The target is a TfoX N-terminal domain-containing protein from Actinomycetes, and the sequence shown may be only one domain of it.

Target sequence: MSGNRELAQHVLDQVEDAADGMTLRRFFGGWALCHRGRQVGMVMDTLFVKVADDERLSWEAAGRRPFAYQAAGRTVTVRAYYSVPDEVLDDREALADLIRHAISTSSQNART

Where on it does the binder sit? The site is mostly helical: Asp54, Leu57, Ser58, Trp59, Glu60, Ala61 and Ala62 form one stretch, and Val88, Glu93, Ala94, Asp97 and Leu98 line another. Arg64 and Pro85 add loop surface. It is a greasy patch with an acidic edge.

What is the binder? It is a nanobody, a single antibody domain that binds through three loops, CDR1 to CDR3. Residues are numbered in order along the chain, not by an antibody scheme.

Starting binder sequence: QVQLQESGGGLVQAGGSLRLSCAASRSLSSNYFLNWYRQPPGMQRELVATINNKDETFYADSVKGRFTISRDRARNTVYLQMNSLKPEDTGVYYCNAARRAPWSRNREEYWGQGTQVTVSS

Folding the sequences together gives this model.
């Protein structure tokens, strides 16, 4: 829990001026990044952000992996969230743009 | 500026094959992904295949196992081998070179003019 808090706070700090209503919520094994109560990302070993269905191929082609976790001895893959490269985490403007896009995607996919 | 030119389109019967080529006017940096899109009649353009800067290939589910993207770096050319063609594959096929992945703030990309592929029953 504690090891990824620093990353989660870093991400939140980087986007605080770009989007009002950003929060962190404790999540099993990590932190959920939320915008006004809607999850737009999560922080585990790295940041994962919400990705639209028609964007999945581009993210995979760029070497990103979907979020996956172990439940009841099985791997569950969540193809709504993809890992963010480290260079984006160090670029405040790129990270802010990405989070704004994830916010937009989350609003469109709230029914899922 | 980079110019992209597709060739190899045409009319083919279902079950047939075509090989599309896309020649770039100059070498592209390793930061570009090379893509094939298609636009079926009356529909939006869709990504079909991508080859990244490490020559790894990725395909839309609708063409996986039938289409193969490849590149010749010495000739600045990317190919799309299309096998087991179906009428649903009919459309205009576009070559595209785009900088980096979807998170990139630099949206520089280049498009070819397109080549018609028509698959008859």
């Amino acid at each position: 829990m504690s090891g990824n808090r620093e990353l989660a706070q870093h991400v939140l700090d980087q986007v605080e001026d770009a989007a009002d209503g950003m929060t962190l919520r404790r999540f099993f094994g990590g932190w959920a990044l939320c915008h006004r109560g809607r999850q737009v990302g999560m922080v585990m070993d790295t940041l994962f952000v919400k990705v639209a269905d028609d964007e999945r191929l581009s993210w995979e082609a760029a070497g990103r992996r979907p979020f996956a976790y172990q439940a009841a001895g099985r791997t569950v893959t969540v193809r709504a969230y993809y890992s963010v490269p480290d260079e984006v985490l160090d670029d405040r403007e790129a990270l802010a743009d990405l989070i704004r896009h994830a916010i937009s995607t989350s609003s469109q996919n709230a029914r899922t | 500026q980079v110019q992209l030119q597709e060739s190899g389109g045409g009319l083919v019967q279902a079950g047939g094959s075509l090989r599309l080529s896309c020649a770039a006017s100059r070498s592209l940096s390793s930061n570009y992904f090379l893509n094939w899109y298609r636009q079926p009649p009356g529909m939006q353009r869709e990504l079909v295949a991508t080859i990244n800067n490490k020559d790894e290939t990725f395909y839309a589910d609708s063409v996986k196992g039938r289409f193969t993207i490849s590149r010749d770096r010495a000739r600045n050319t990317v190919y799309l081998q299309m096998n087991s063609l179906k009428p649903e594959d009919t459309g205009v096929y576009y070559c595209n070179a785009a900088r980096r992945a979807p998170w990139s703030r630099n949206r520089e990309e280049y498009w070819g003019q397109g080549t018609q592929v028509t698959v008859s029953s």

How does the starting design hold on? In the model, its Phe33, Thr50 and Phe58 lie against the target's Ala61 region, and its Leu47 against Leu57. The binder's Asn52 side chain hydrogen-bonds to the backbone of Ala61. From CDR3, Pro102 and Trp103 cover the target's Trp59 and its neighbors, while Arg105 pairs with the acids Glu93 and Asp97.

How far can this be trusted? Structures and outcomes alike are computed, not measured, and experiments could disagree. Each design below is compared with the parent, the best design so far; the first parent is the starting design.

I need a binder predicted to be at least as good as the parent. Does the Thr50Met variant, changed in CDR2, clear that bar?

Result: No, it is predicted to fall short, and the parent stays. Thr50 rests against the target's Ala61. With Met50 the model gives no trustworthy placement, so its contacts cannot be read. A longer, bulkier side chain may simply suit this close spot poorly.

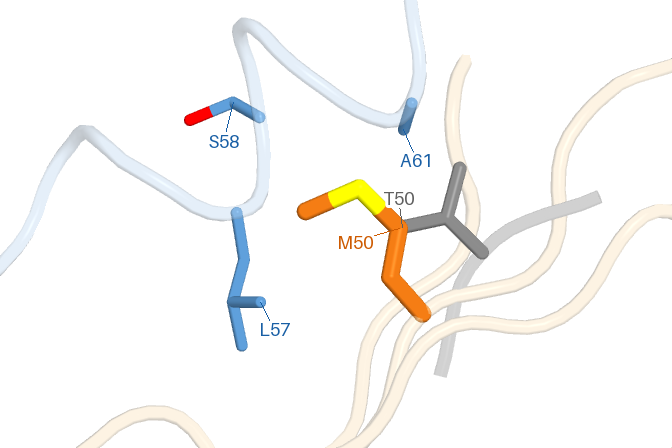
Thr50Met in close-up, with the old side chain gray, the new one orange and the target's Leu57, Ser58 and Ala61 blue. These views use one predicted model apiece and draw its polar contacts as dashes; the discussion ignores those that don't recur across predictions.

Weaker or stronger: the binder with Asn31Phe, a change in CDR1?

Result: Stronger, by prediction, so Phe31 is carried forward. Neither Asn31 nor Phe31 has a steady contact with the target. The contacts therefore do not explain the gain.

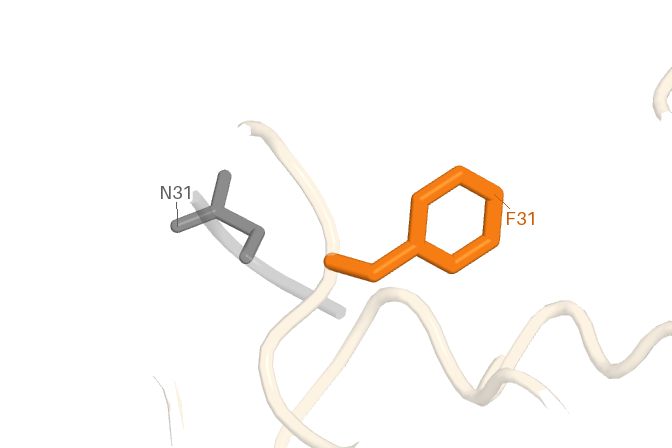
Asn31Phe in close-up, the old binder laid onto the new pose, with no target residue close enough to be drawn.

Is it true that Phe58Leu, in CDR2, would leave binding to the target unaffected?

Result: Yes, it is predicted to be about the same, and the parent keeps Phe58. That ring covers the target's Leu57, Glu60 and Ala61, whereas Leu58 only grazes Gly63. The pose shifts, though: the binder's Tyr37 and Arg45 now reach Leu57, and its Leu47 moves from Leu57 and Ser58 to Ala61. Phe33 lets go of Ala61. These new contacts may offset the lost ones.

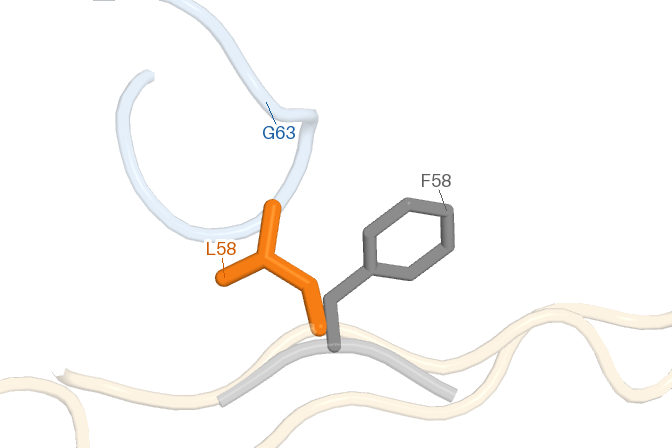
Phe58Leu in close-up, the old binder laid onto the new pose, with the target's Gly63.

I need a binder predicted to match the parent or better. Does the Pro102Ser variant, changed in CDR3, clear that bar?

Result: No, it is predicted to be weaker, and Pro102 stays. Pro102 sits against the target's Trp59 and Ala62. Ser102 makes only slight contact with Ser58 and Trp59, and the binder's Arg105 loses its contact with Asp97. A small polar side chain probably gives this greasy patch too little to hold.

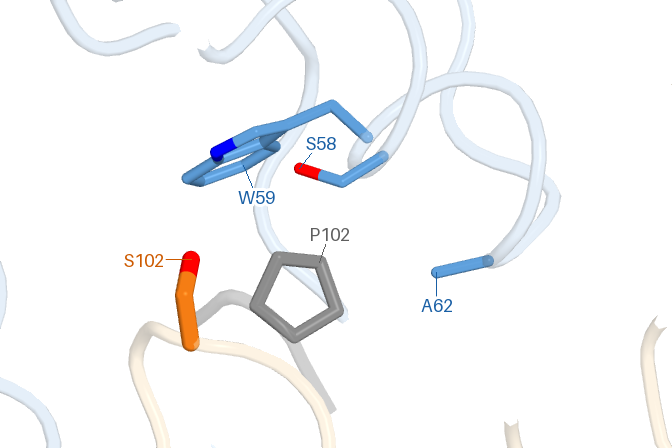
Pro102Ser in close-up, with the target's Ser58, Trp59 and Ala62.

Weaker or stronger: the binder with Tyr59Trp, in CDR2?

Result: Neither; the two are predicted to be about equal, and the parent keeps Tyr59. Both side chains merely skim the target's Leu57. Nearby, the binder's Leu47 loses Ser58 and its Thr50 loses Ala61, with no clear predicted cost. Position 59 seems to lie at the margin of the interface.

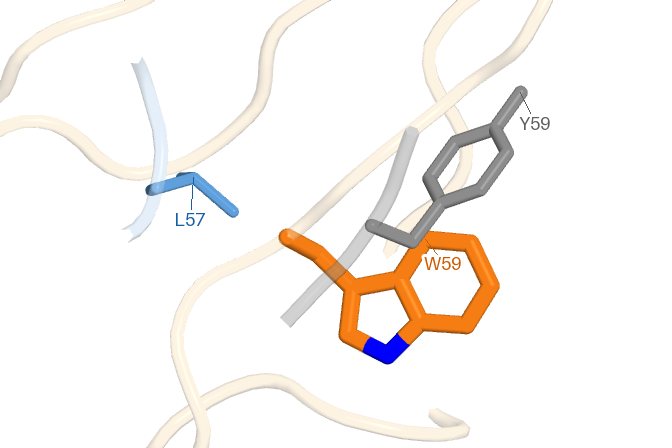
Tyr59Trp in close-up, with the target's Leu57.

Is it true that Thr50Ala/Phe58Leu/Pro102Ser, two changes in CDR2 and one in CDR3, would leave binding unaffected?

Result: No, binding is predicted to drop far, and none of the three is kept. In the parent, these residues cover the target from Leu57 to Ala62. The combined variant has no reliable modelled pose. All three side chains shrink, so lost contact area is a likely factor. Pro102Ser was already worse alone and Phe58Leu was not, but the shares here cannot be separated.

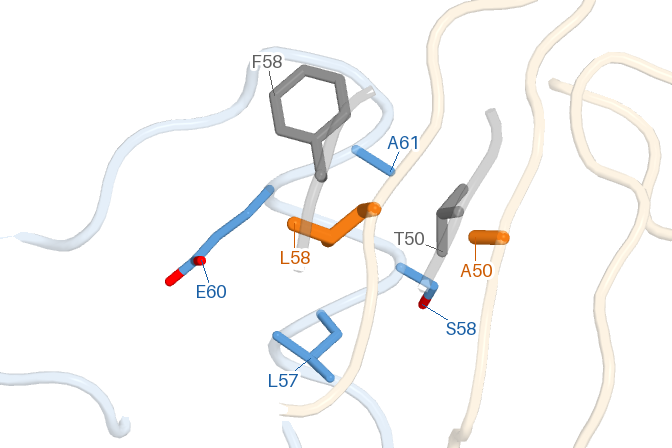
Phe58Leu and Thr50Ala in close-up, with the target's Leu57, Ser58, Glu60 and Ala61.

I need a binder predicted to be no worse than the parent. Does the Thr57Pro/Trp103Tyr variant, changed in CDR2 and CDR3, clear that bar?

Result: Yes, and it is predicted to surpass the parent, so both changes carry forward. Residue 57 has no steady target contact before or after. Tyr103 keeps Trp103's hold on the target's Trp59, Arg64, Pro85, Val88 and Leu98, losing only Ala62. Thr50 moves from Ala61 to Leu57, and Leu47 leaves Ser58. Tyrosine evidently preserves most of the aromatic contact, but the pair must share the credit.

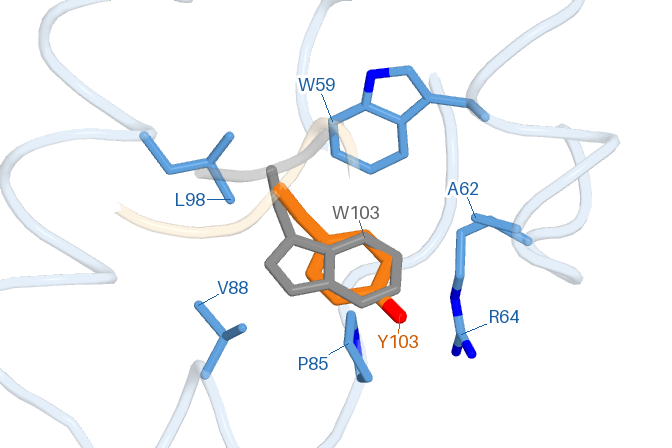
Trp103Tyr in close-up, with the target's Trp59, Ala62, Arg64, Pro85, Val88 and Leu98.

Weaker or stronger: the binder with Phe58Leu/Tyr103Arg, in CDR2 and CDR3?

Result: Far weaker, by prediction, and the parent stays. Phe58 covers the target's Leu57, Glu60 and Ala61, while Tyr103 fills the pocket around Trp59, Pro85 and Val88. The variant's pose is too uncertain to read. A charged arginine is a doubtful substitute for an aromatic ring there, especially beside the target's own Arg64, though the two changes were made together.

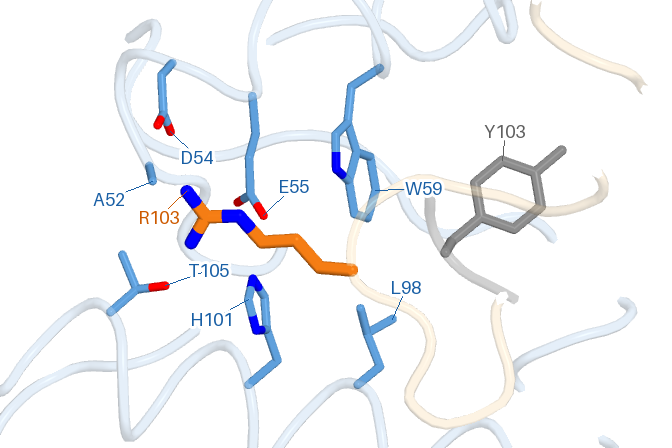
Tyr103Arg in close-up, the variant laid onto the earlier design's pose, with target residues including Asp54, Glu55, Trp59 and Leu98.

Is it true that Tyr103Ala, a single change in CDR3, would leave binding unaffected?

Result: No, binding is predicted to drop far, so Tyr103 remains. Its ring touches the target's Trp59, Arg64, Pro85, Val88 and Leu98. Alanine is far too small to span those residues, and the model no longer settles on a dependable pose. This change stands alone, so the predicted loss belongs to the missing tyrosine side chain.

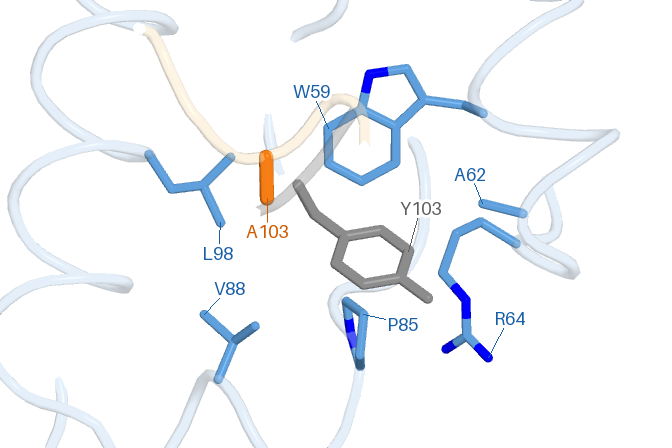
Tyr103Ala in close-up, with the target's Trp59, Ala62, Arg64, Pro85, Val88 and Leu98.

I need a binder predicted to equal the parent at least. Does the Ala101Pro variant, changed in CDR3, clear that bar?

Result: Yes, and it is predicted to be better, so Pro101 carries forward. Both side chains lightly brush the target's Ala62, so contacts do not account for the gain. Proline restricts the backbone, and a stiffer loop is one possible reason.

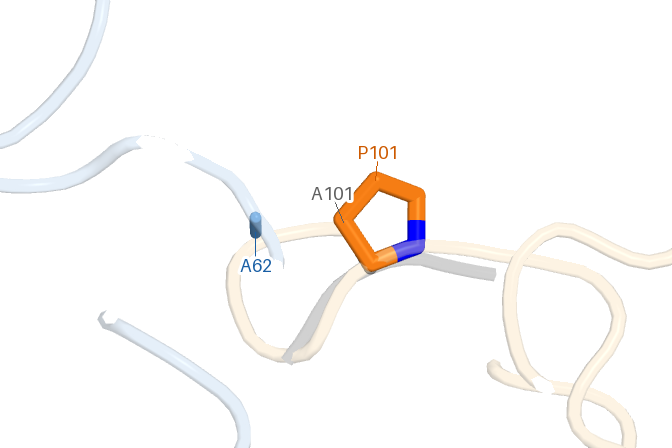
Ala101Pro in close-up, with the target's Ala62.

Weaker or stronger: the binder with Leu34Met, in CDR1?

Result: Neither; it is predicted to be about the same, and the parent keeps Leu34. Neither side chain steadily contacts the target. Swapping one greasy residue for another of similar size is a mild change, which fits the flat result.

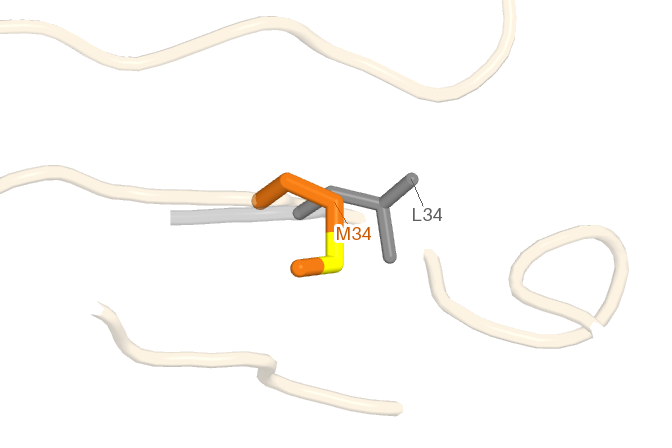
Leu34Met in close-up, with no target residue close enough to be drawn.

Is it true that Pro57Thr/Tyr103Trp, which restores the starting residues in CDR2 and CDR3, would leave binding unaffected?

Result: No, binding is predicted to drop, and Pro57 and Tyr103 stay. Trp103 actually gains the target's Ala62 and Leu98 while keeping Trp59, Arg64, Pro85 and Val88, and Thr50 regains Ala61. More contacts do not bring a better prediction here. The result agrees with the earlier gain from the opposite pair, but still does not say which member matters.

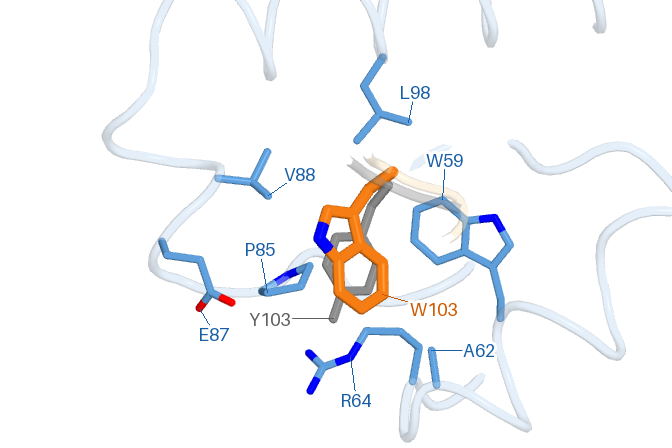
Tyr103Trp in close-up, with the target's Trp59, Ala62, Arg64, Pro85, Glu87, Val88 and Leu98.

I need a binder predicted to hold level with the parent. Does the Tyr59Gly variant, changed in CDR2, clear that bar?

Result: Yes, it is predicted to match it, though the parent keeps Tyr59. Residue 59 just grazes the target's Leu57 either way. Since removing the whole side chain costs nothing clear, that side chain probably contributes little.

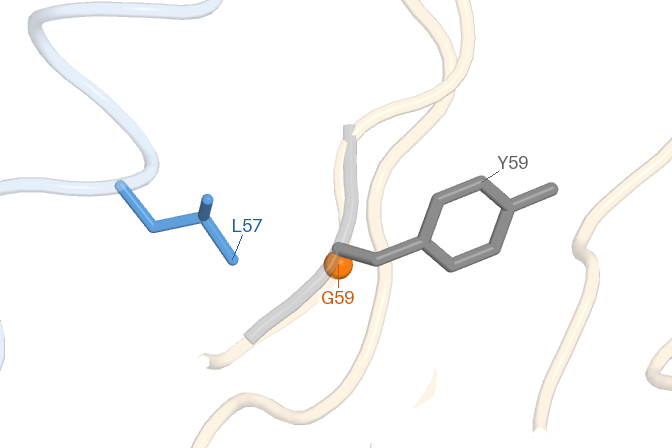
Tyr59Gly in close-up, with the target's Leu57.

Weaker or stronger: the binder with Pro102Val/Tyr103Phe, neighbors in CDR3?

Result: Far weaker, by prediction, and the parent stays. Val102 keeps the target's Ser58 and Trp59 but loses Ala62. Phe103 keeps everything Tyr103 touches and adds Ala62 and Leu98, while the binder's Phe33 loses Ser58. So small a loss of contact does not explain so large a drop, and the two changes cannot be told apart.

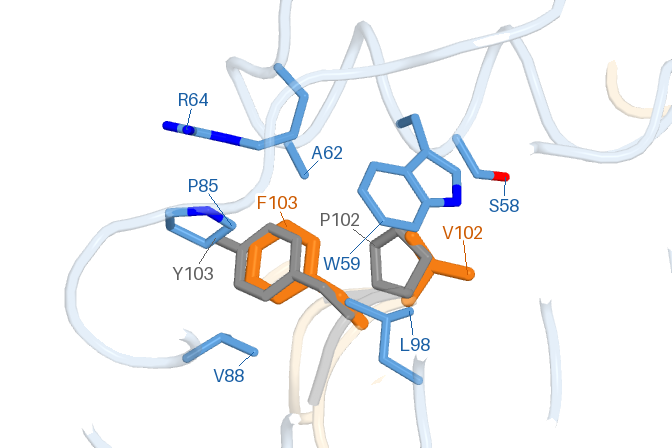
Tyr103Phe and Pro102Val in close-up, with the target's Ser58, Trp59, Ala62, Arg64, Pro85, Val88 and Leu98.

Is it true that Arg99Thr/Arg100Gly/Glu109Gln, all in CDR3, would leave binding unaffected?

Result: No, binding is predicted to drop far, and none of the three is kept. None of the original residues steadily touches the target, and the variant lacks a pose worth reading. The contacts cannot show which change does the harm.

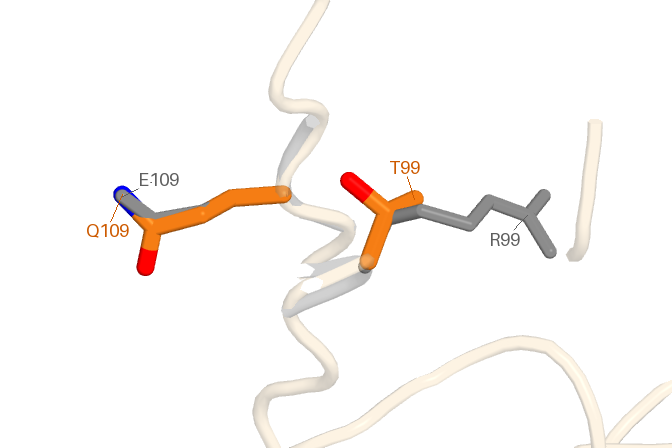
Glu109Gln and Arg99Thr in close-up, the variant laid onto the earlier design's pose, with no target residue close enough to be drawn.

I need a binder predicted to be the parent's equal or better. Does the Phe33Leu/Arg99Thr/Ser104Asp variant, changed in CDR1 and CDR3, clear that bar?

Result: Yes, and it is predicted to surpass the parent, so all three changes carry forward. Phe33 covers the target's Ser58, Ala61 and Ala62, while Leu33 keeps only Ser58. Residues 99 and 104 have no steady target contact. Phe58 also loses Leu57, and Pro102 loses Ala62. Contacts fall while the prediction improves, so they do not explain it, and the credit stays shared.

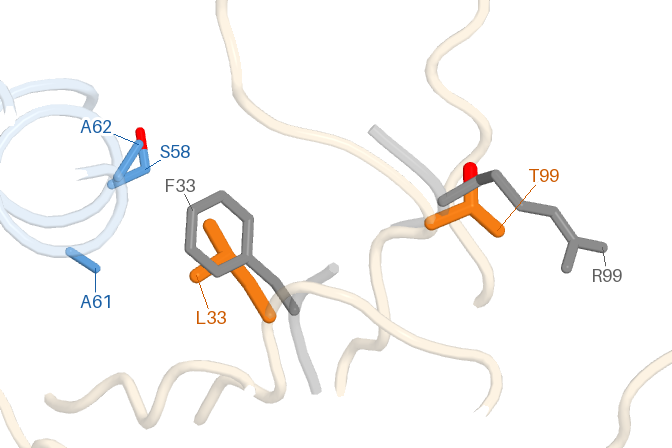
Phe33Leu and Arg99Thr in close-up, with the target's Ser58, Ala61 and Ala62.

Weaker or stronger: the binder with Pro102Asp, in CDR3?

Result: Weaker, by prediction, and Pro102 stays. Asp102 still touches the target's Trp59 and hydrogen-bonds to Ser58, and the binder's Pro101 gains Ala62. But the new negative charge lies close to the target's Glu55. Repulsion between like charges probably outweighs the added bond.

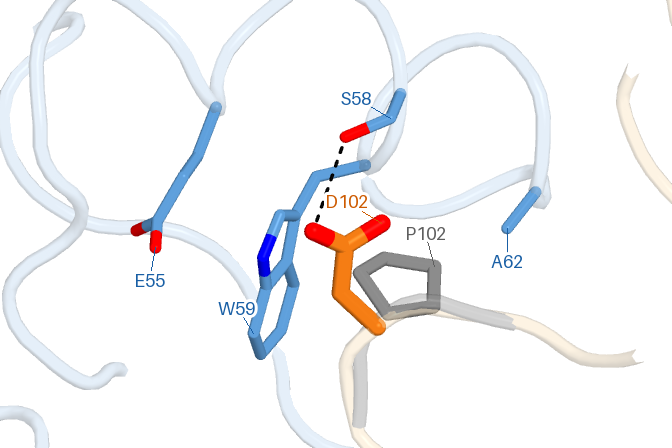
Pro102Asp in close-up, with the target's Glu55, Ser58, Trp59 and Ala62.

Is it true that Tyr32His/Tyr59His/Pro101Met, spread over the three CDRs, would leave binding unaffected?

Result: No, binding is predicted to drop, and the parent is unchanged. Tyr32 loses its contact with the target's Ala62, which Met101 takes up instead. His59 skims Leu57 just as Tyr59 did. Phe58 gains Leu57, Pro102 gains Ala62, and Arg105 trades contact with Asp97 for a salt bridge to Asp91. The contacts are mostly replaced, so they leave the drop unexplained.

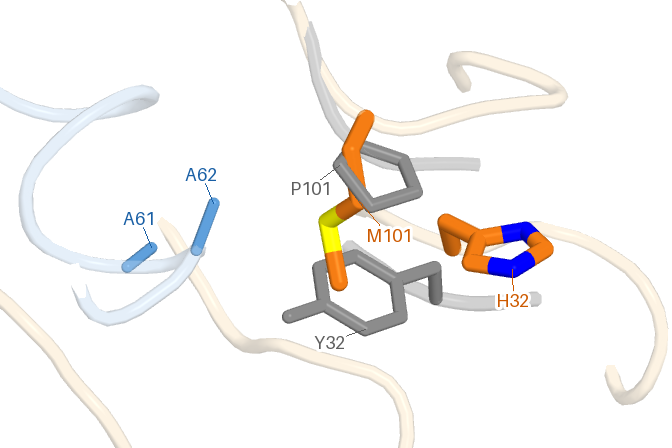
Tyr32His and Pro101Met in close-up, with the target's Ala61 and Ala62.

I need a binder predicted to be as good as the parent. Does the Tyr59Trp/Arg105Lys variant, changed in CDR2 and CDR3, clear that bar?

Result: Yes, it is predicted to match it, though the parent stays. Trp59 grazes the target's Leu57 as before. Arg105 pairs with Glu93 and Asp97; Lys105 pairs with Glu93 and Asp91 and still lies against Ala94. Keeping the positive charge probably preserves the attraction to this acidic edge.

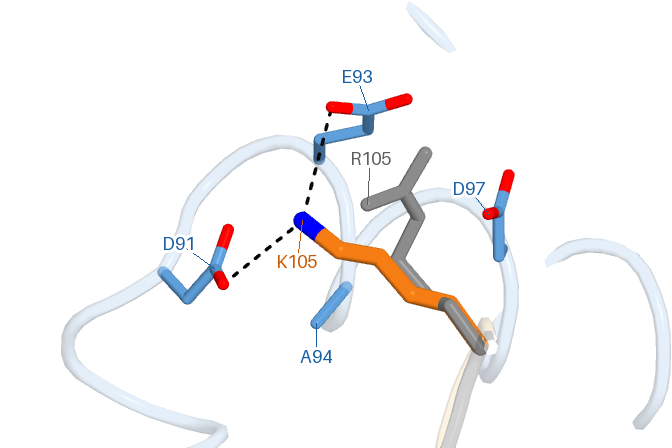
Arg105Lys in close-up, with the target's Asp91, Glu93, Ala94 and Asp97.

Which design is best overall? It is the parent that stands at the end, carrying Asn31Phe, Phe33Leu, Thr57Pro, Arg99Thr, Ala101Pro, Trp103Tyr and Ser104Asp. It is predicted to be far better than the starting design.

Final binder sequence: QVQLQESGGGLVQAGGSLRLSCAASRSLSSFYLLNWYRQPPGMQRELVATINNKDEPFYADSVKGRFTISRDRARNTVYLQMNSLKPEDTGVYYCNAATRPPYDRNREEYWGQGTQVTVSS

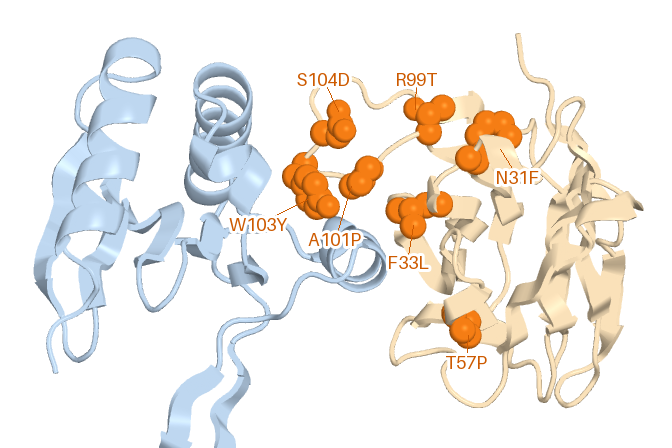
The whole final complex, with the target pale blue, the binder pale orange and the side chains that differ from the start shown as orange spheres.

What does this target want from a binder? The predictions favor an aromatic residue at 103, set among the target's Trp59, Arg64, Pro85, Val88 and Leu98. Tyrosine does best, though its advantage over tryptophan was only seen together with Pro57. Alanine there is predicted to be very costly; arginine and phenylalanine also did badly, but only alongside other changes.

Position 102 favors proline against Ser58 and Trp59. Serine and aspartate are each predicted to be worse, and valine fared badly in a pair. Position 105 wants a positive charge facing Glu93 and its acidic neighbors, and lysine appears to serve as well as arginine. Position 50 favors threonine over the bulkier methionine.

Where is there freedom? Position 59 tolerates tryptophan or glycine, and position 58 accepted leucine when changed alone. Asn52, which hydrogen-bonds to the backbone of Ala61, and Leu47, against Leu57, were never varied, so their importance is only suggested by the model.

What else should a designer remember? Phe31 and Pro101 improve the prediction without adding steady contacts, so counting contacts is not enough. Avoid shrinking several contact residues at once, and avoid negative charge at 102 near Glu55. Treat the far CDR3 positions 99, 100 and 109 with care: changing all three is predicted to hurt badly, yet Arg99Thr sits in the best design, so the cause remains open.